Designing an antibody Fv against a Streptomyces glutaredoxin domain-containing protein

The target was a glutaredoxin domain-containing protein from Streptomyces, possibly a single domain of it: MPAPVRPDPAKVQMYWRPGCPYCAMLRRQLRRTGLSYEPVDIWKDQSGAAYVRSVNNGNETVPTVAVAGHPLTNPSARQVLEAVQRHAPHLLPETAPADAARRWRPRWPWRRTR

The starting Fv, numbered sequentially along each chain, was: VH: QVQLQESGPGLVKPSETLSLTCTVSGGSIDIDDYIWGWIRQPPGKGLEWIGSILGIGFALYNPSLKSRVTISVDTSKNQFSLKMNSMTAADTAVYYCARLLSEEDTETGRLRFYGLGYWGQGTLVTVSS VL: QSALTQPPSVSGAPGQRVAISCTGSSANIGAGYSVHWYQQLPRTAPKLLIYGNSNRPSGVPDRFSGSQSGTSASLVITGLQPEDEADYFCQSRDGSIAGWVFGTGTKVTVL

Here is the predicted structure of the unmutated complex.
Amino acid sequence: MPAPVRPDPAKVQMYWRPGCPYCAMLRRQLRRTGLSYEPVDIWKDQSGAAYVRSVNNGNETVPTVAVAGHPLTNPSARQVLEAVQRHAPHLLPETAPADAARRWRPRWPWRRTR
Amino acid sequence: QVQLQESGPGLVKPSETLSLTCTVSGGSIDIDDYIWGWIRQPPGKGLEWIGSILGIGFALYNPSLKSRVTISVDTSKNQFSLKMNSMTAADTAVYYCARLLSEEDTETGRLRFYGLGYWGQGTLVTVSS
Amino acid sequence: QSALTQPPSVSGAPGQRVAISCTGSSANIGAGYSVHWYQQLPRTAPKLLIYGNSNRPSGVPDRFSGSQSGTSASLVITGLQPEDEADYFCQSRDGSIAGWVFGTGTKVTVL
């Protein structure tokens, strides 16, 4: 049996599984905030599943979010951002660096007024 | 096309609370996943960030002002608001509401935010004893 | 309060090139946060001029360009025009405050 892996203290990690409706809802909300996070599929990652059990009284409750190693069980996107502000404020959503814009579509409304 | 308009009192007495509202038209705060901000500019001086808020109600504040500032969203009125307690003469400024530009990652749908692409016209708030 | 440092003023004759520096720190520009620039004409709201270090919004002439290196950024105006006389502000995010910081502002004068 693999030991629980310790969450990366420099990251936001979202533990999830396929077919989880709350996981899909949280993923959509976090995408809207611009927060970068690492998804961990607990059906593929046995050490990730063990971590989730270790912080949920033995249950594989998902979504579970580790914010710089601090666990949140079934959090809202607001609760995740509040935890990021508290424990890893350098990870709060940020202005993107200047990179090639080809993979980014604009949401700038002035492009619609033409 | 999105437009922002500040409203509120132009004159506030010292120690009282400033309350400003930004009304958004041509777009929806609840539907559009953007970051909204309050910025001020004392007459003849530079720009100072007061705070920002997402439509889900998560706010960030300038630490120098955090103890006396609250920003909130009212999605039913398509507005976001600024309250600033304990006003002094040093708070006399033009107050702007604004919105960040955003782009979406075509593979993941994750948003990135850039500079302030939309500004209200500004409202002068004078703190006078 | 932290601010990004800009020269108070720069000047040039019509047609010339001017450059405005924006000096930050390891907590903002040096941490990889993008730099944005605003033009502010007298008694008006700022207008976004450059975003994401070097991108121009639609309607901004290509004589305006931005760049970033290390802890600093630069706005360059080539072919200076009388209508470019305005105040210019840079802006970035600062990780130490988890928020936005503006530059001190530069008045551009066209001689």

All structures and effects described here were computed, and none was measured.

The first mutant, heavy Y34H + Y118H, was predicted to be neutral, so the starting design remained the current lead. In CDR-H1, Tyr34 had grazed target Arg107 and Pro109, and the smaller histidine packed against Arg107. Position 118 in CDR-H3 made no steady contact with either side chain.

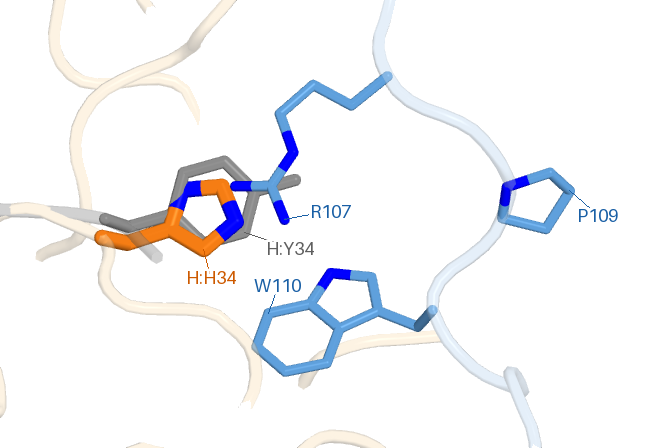
Heavy Y34H near target Arg107, Pro109 and Trp110, with the old side chain gray, the new one orange and the target blue. In every panel, a dashed line is a polar contact in that particular model; the text counts only contacts that most of the models share.

Heavy E104Q underperformed in silico and was dropped. Glu104 in CDR-H3 had formed a salt bridge and a backbone hydrogen bond with target Arg105 and lain against Arg107. Glutamine only brushed Trp104 and Arg105. The two side chains are similar in shape, so the negative charge had probably held the loop against this basic stretch.

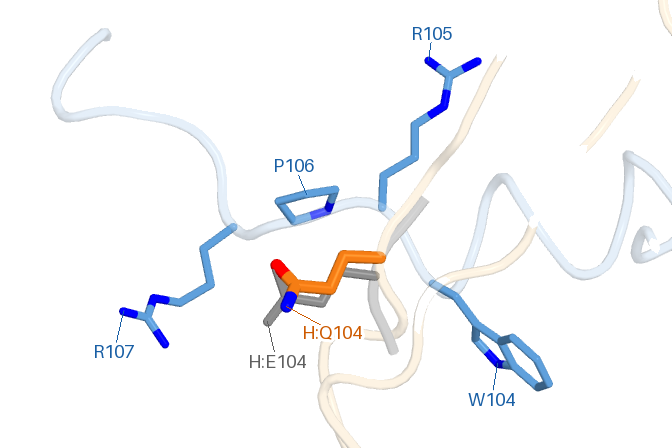
Heavy E104Q with target Trp104, Arg105, Pro106 and Arg107.

Heavy D30S + I35Y came out ahead in the prediction and became the current lead. Within CDR-H1, Ser30 gave up the aspartate's faint contact with target Arg32, while Tyr35 just reached Thr33 and Pro93, where isoleucine had made no steady contact. Heavy Phe113 settled against target Thr33, and heavy Leu60 left Leu92. The larger ring may have filled spare room, though neither swap was tested alone.

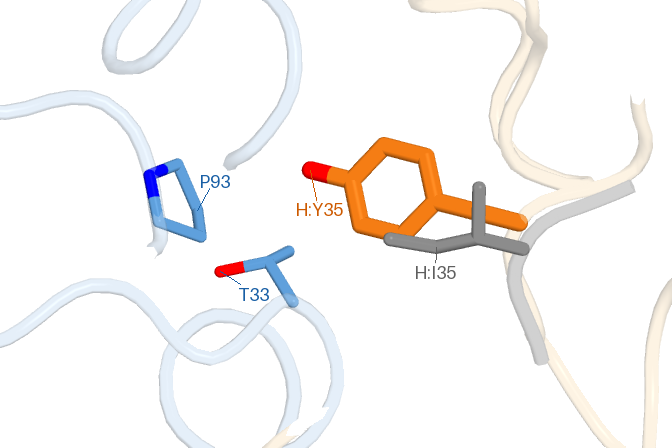
Heavy I35Y with target Thr33 and Pro93.

Heavy D33W + light R93Y was predicted to destabilize the complex and was not kept. Tryptophan lay against target Arg32 but could not reproduce the salt bridge of Asp33. In CDR-L3, Tyr93 packed on target Glu94 and Thr95 without the arginine's hydrogen bond to the Pro93 backbone. The pose shifted, and CDR-H3 lost backbone bonds to target Arg105 and Arg107. Either lost polar contact could have been responsible.

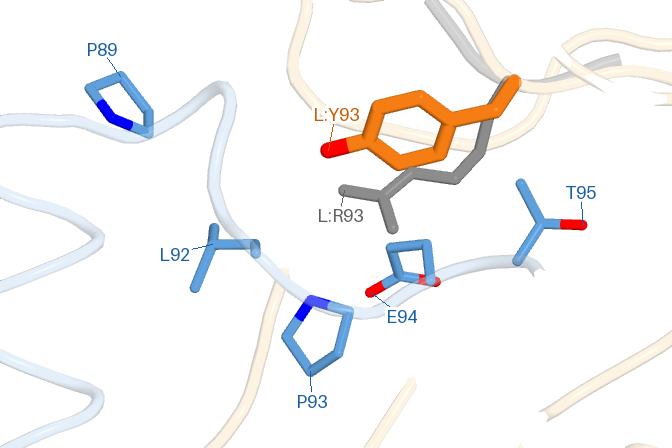
Light R93Y with target Pro89, Leu92, Pro93, Glu94 and Thr95.

Heavy F58I + light Y33R fell far behind in the prediction and was discarded. Phe58 in CDR-H2 had covered target Leu81, Glu82, Gln85 and Leu92, and light Tyr33 in CDR-L1 had rested on Glu94. The mutant could not be placed reliably, so its contacts were unknown. Isoleucine may have been too small for that patch, but the arginine could also have been at fault.

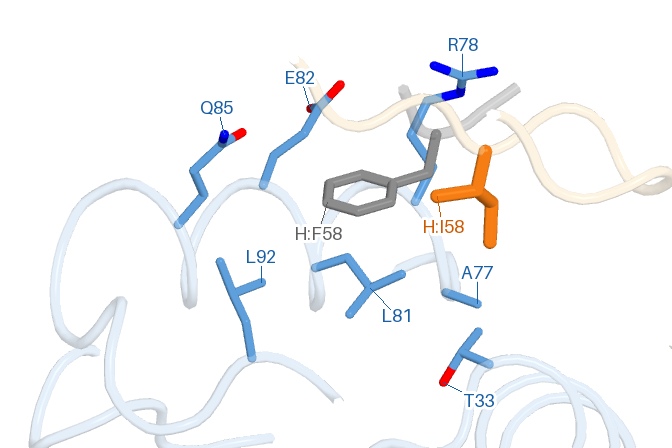
Heavy F58I with target residues including Leu81, Glu82, Gln85 and Leu92.

Heavy D105G + F113Y was predicted to be deleterious, leaving the current lead in place. Asp105 had packed on target Trp104, whereas glycine only skimmed Arg31. Phe113 had leaned on target Thr33 and bonded to Thr95 through its backbone, but tyrosine merely grazed Pro93. The binder moved and lost further CDR-H3 contacts. A more flexible loop or a poorly accommodated hydroxyl could explain this.

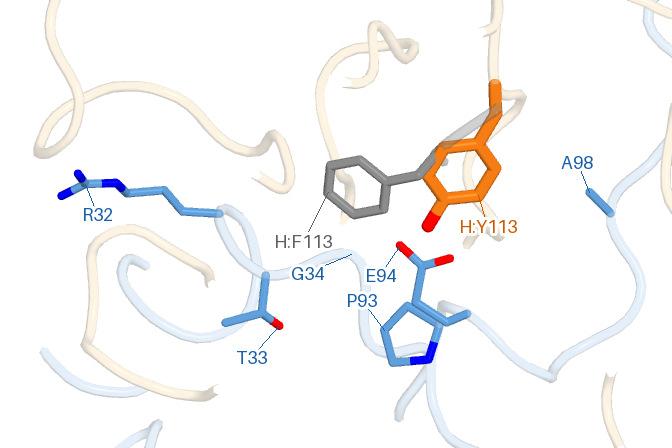
Heavy F113Y with target residues including Arg32, Thr33, Pro93 and Glu94.

Heavy L100P outperformed the current lead in silico and replaced it. Neither side chain at this CDR-H3 position made steady contact with the target, but heavy Tyr35 gained a hydrogen bond to the backbone of target Thr33. Proline restricts the backbone, so it may have helped indirectly by setting the shape of the loop.

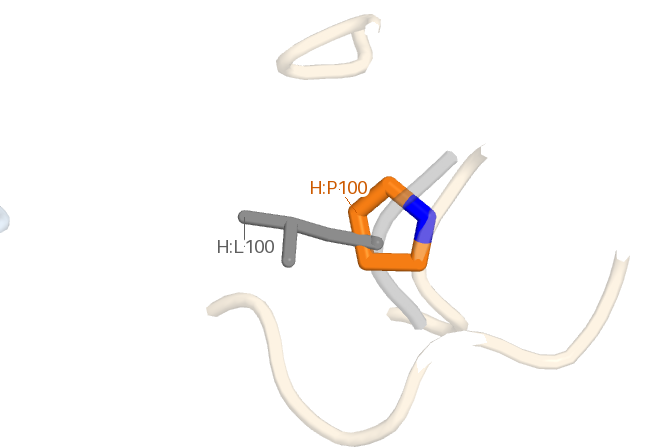
Heavy L100P, with no target residue close enough to be drawn.

Heavy D32E + R112K came out behind in the prediction and was set aside. Glu32 in CDR-H1 brushed target Arg107 and Pro109, and Lys112 in CDR-H3 packed on Ala98 and Trp104 as arginine had. Heavy Glu104 gained packing on target Arg105, while light Tyr33 lost a hydrogen bond to the Ala96 backbone. These small changes did not clearly explain the decline.

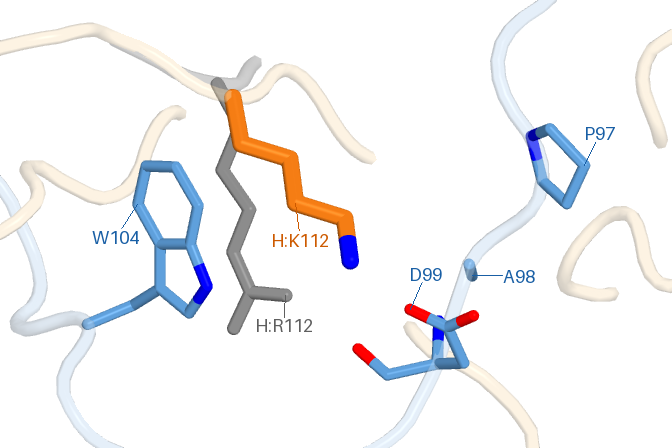
Heavy R112K with target Pro97, Ala98, Asp99 and Trp104.

Heavy L111R + light Y33L was predicted to stabilize the complex, and both swaps were carried forward. Arg111 in CDR-H3 kept the leucine's backbone bond to target Arg31 and its packing on Arg32 and Arg107, although it brought a like charge near Arg107. Light Leu33 still touched target Thr95 and Ala96, but lost the tyrosine's contact with Pro97 and its hydrogen bonds to the Glu94–Ala96 backbone. The contacts did not account for the gain.

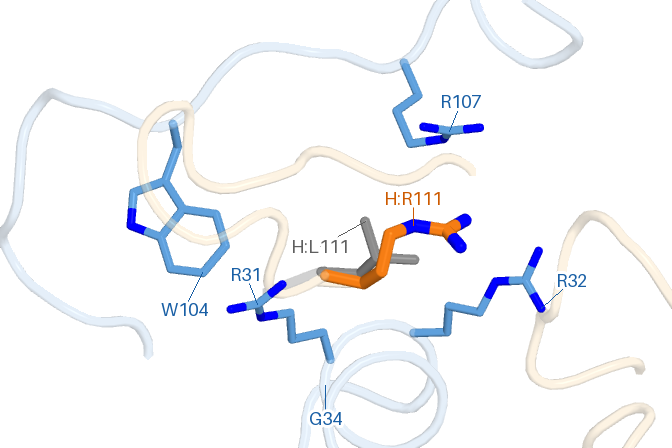
Heavy L111R with target Arg31, Arg32, Gly34, Trp104 and Arg107.

Heavy I31E + D33E was predicted to be beneficial and took over as the current lead. Glu31 retained a backbone hydrogen bond to target Arg32, and the longer Glu33 packed against that arginine, which Asp33 by then hardly reached. As the pose shifted, heavy Ser30 also bonded to Arg32 and heavy Glu103 met Trp110, while CDR-H3 lost its hydrogen bonds to target Arg103 and Arg105. A more acidic CDR-H1 plausibly suited this basic helix, although no new salt bridge appeared.

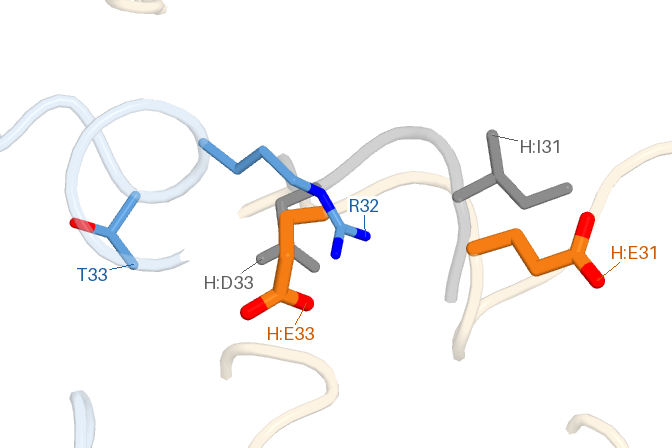
Heavy I31E and D33E with target Arg32 and Thr33.

Light G32S + A98L finished level in the prediction and was not adopted. Ser32 in CDR-L1 grazed target Ala98 as glycine had, and Leu98 in CDR-L3 packed on target Pro89 and Leu92, where alanine had made only glancing contact. Heavy Arg99 gained a bond to the backbone of target Arg114, but heavy Arg112 left Trp104, so the changes may have cancelled.

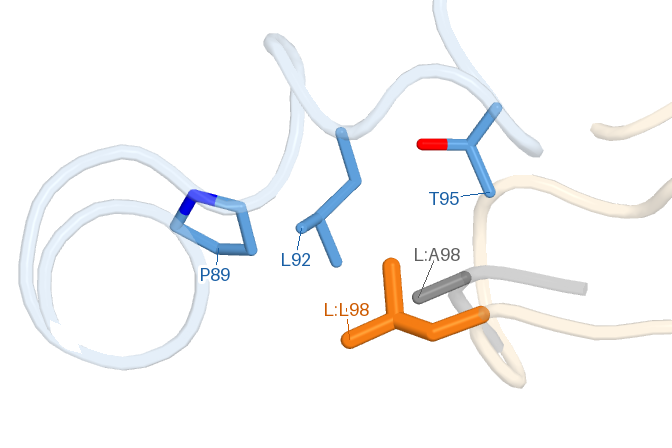
Light A98L with target Pro89, Leu92 and Thr95.

Heavy Y35R + I56L underperformed by a wide margin in silico and was rejected. Arg35 kept the bond to the target Thr33 backbone and formed a salt bridge with Glu94. However, the pose shifted, and light Arg93 and Trp100 lost their own salt bridge and hydrogen bond to Glu94. In CDR-H2, Leu56 held target Arg78 but lost the isoleucine's contact with Ala77. Competition for Glu94, poorer helix packing or both may have caused the drop.

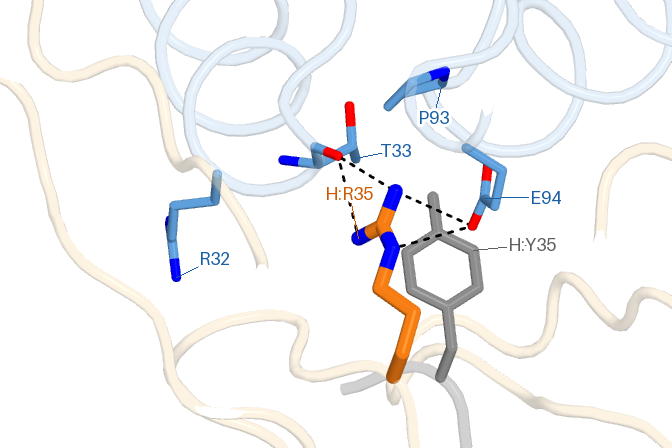
Heavy Y35R with target Arg32, Thr33, Pro93 and Glu94.

Heavy A59V + R110V was predicted to be neutral and was not retained. Position 59 in CDR-H2 skimmed target Gln85 before and after. In CDR-H3, Val110 packed on target Arg31 and Gly34, giving up the arginine's bond to the Gly34 backbone and its contacts with Ser36 and Trp104. Those interactions therefore seemed replaceable.

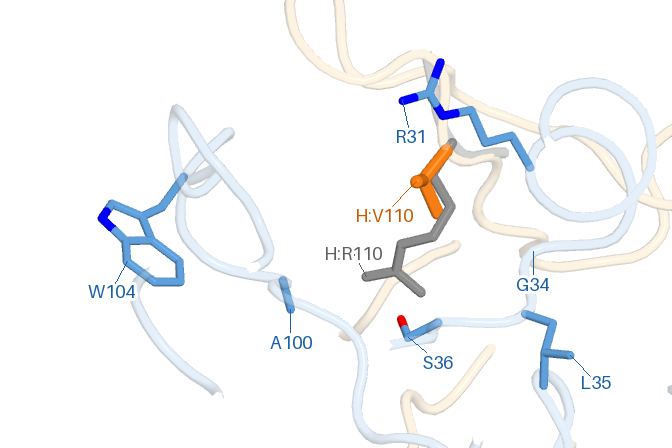
Heavy R110V with target residues including Arg31, Gly34, Ser36 and Trp104.

Heavy D105G + F113D was predicted to be strongly deleterious, and the current lead stood. Asp105 had lightly touched target Arg103 and Trp104, and Phe113 had done the same at Arg32–Gly34 and Glu94. Neither replacement made steady contact. The pose changed, breaking hydrogen bonds from heavy Tyr35 to target Thr33 and from heavy Thr108 to Arg31. Losing the ring, loosening the loop or both may have unsettled CDR-H3.

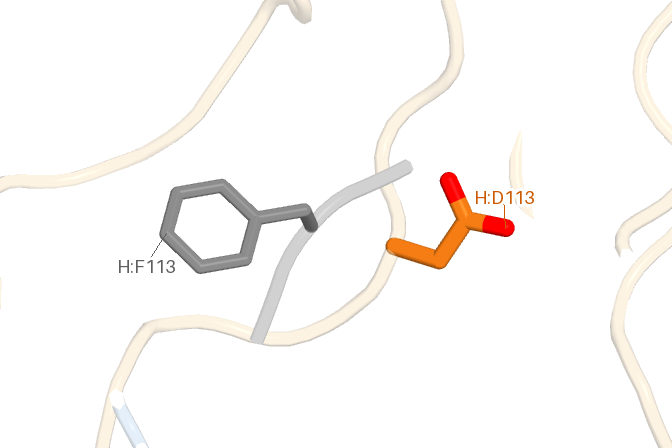
Heavy F113D, with the old binder overlaid on the new pose and no target residue close enough to be drawn.

Heavy F113N also came out far behind in the prediction and was dropped. Asparagine lost the ring's light contacts, and the binder shifted, pulling heavy Ser30 from target Arg32 and heavy Glu103 from Trp110. This lone swap showed that Phe113 mattered despite its sparse contacts, perhaps as a nonpolar support for CDR-H3. That would fit the tyrosine and aspartate mutants too.

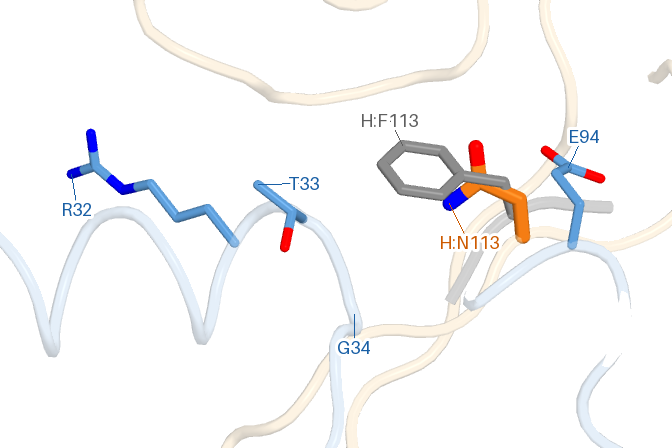
Heavy F113N with target Arg32, Thr33, Gly34 and Glu94.

The best design carried heavy D30S + I31E + D33E + I35Y + L100P + L111R and light Y33L. It had a confidently modelled interface and far outperformed the starting Fv in silico: VH: QVQLQESGPGLVKPSETLSLTCTVSGGSISEDEYYWGWIRQPPGKGLEWIGSILGIGFALYNPSLKSRVTISVDTSKNQFSLKMNSMTAADTAVYYCARPLSEEDTETGRRRFYGLGYWGQGTLVTVSS VL: QSALTQPPSVSGAPGQRVAISCTGSSANIGAGLSVHWYQQLPRTAPKLLIYGNSNRPSGVPDRFSGSQSGTSASLVITGLQPEDEADYFCQSRDGSIAGWVFGTGTKVTVL

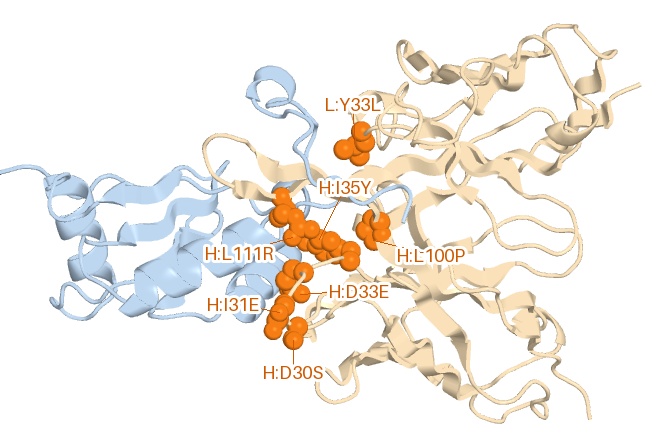
The final complex, with the target pale blue, the binder pale orange and side chains that differ from the start as orange spheres.

Overall, the predictions favored a binder that gripped target Arg31–Gly34, using backbone hydrogen bonds from heavy Ser30, Glu31, Thr108 and Arg111, an acidic Glu33 against Arg32, and Tyr35 bonded to Thr33. Nonpolar heavy Ile56 and aromatic Phe58 covered the target's Ala77–Gln85 helix, while light Arg93 and Trp100 supplied a positive charge and a hydrogen bond for target Glu94. Apart from Phe58, these side chains mostly served small, local contacts, and several were changed only in pairs, leaving their individual importance uncertain.

Single swaps gave the firmest guidance, favoring proline at heavy 100, phenylalanine at heavy 113 and, in the starting pose, a negative charge at heavy 104. The predictions argued against polar replacements for heavy Phe113 and, more tentatively, against shrinking heavy Phe58, putting glycine at heavy 105 or crowding target Glu94 with another arginine.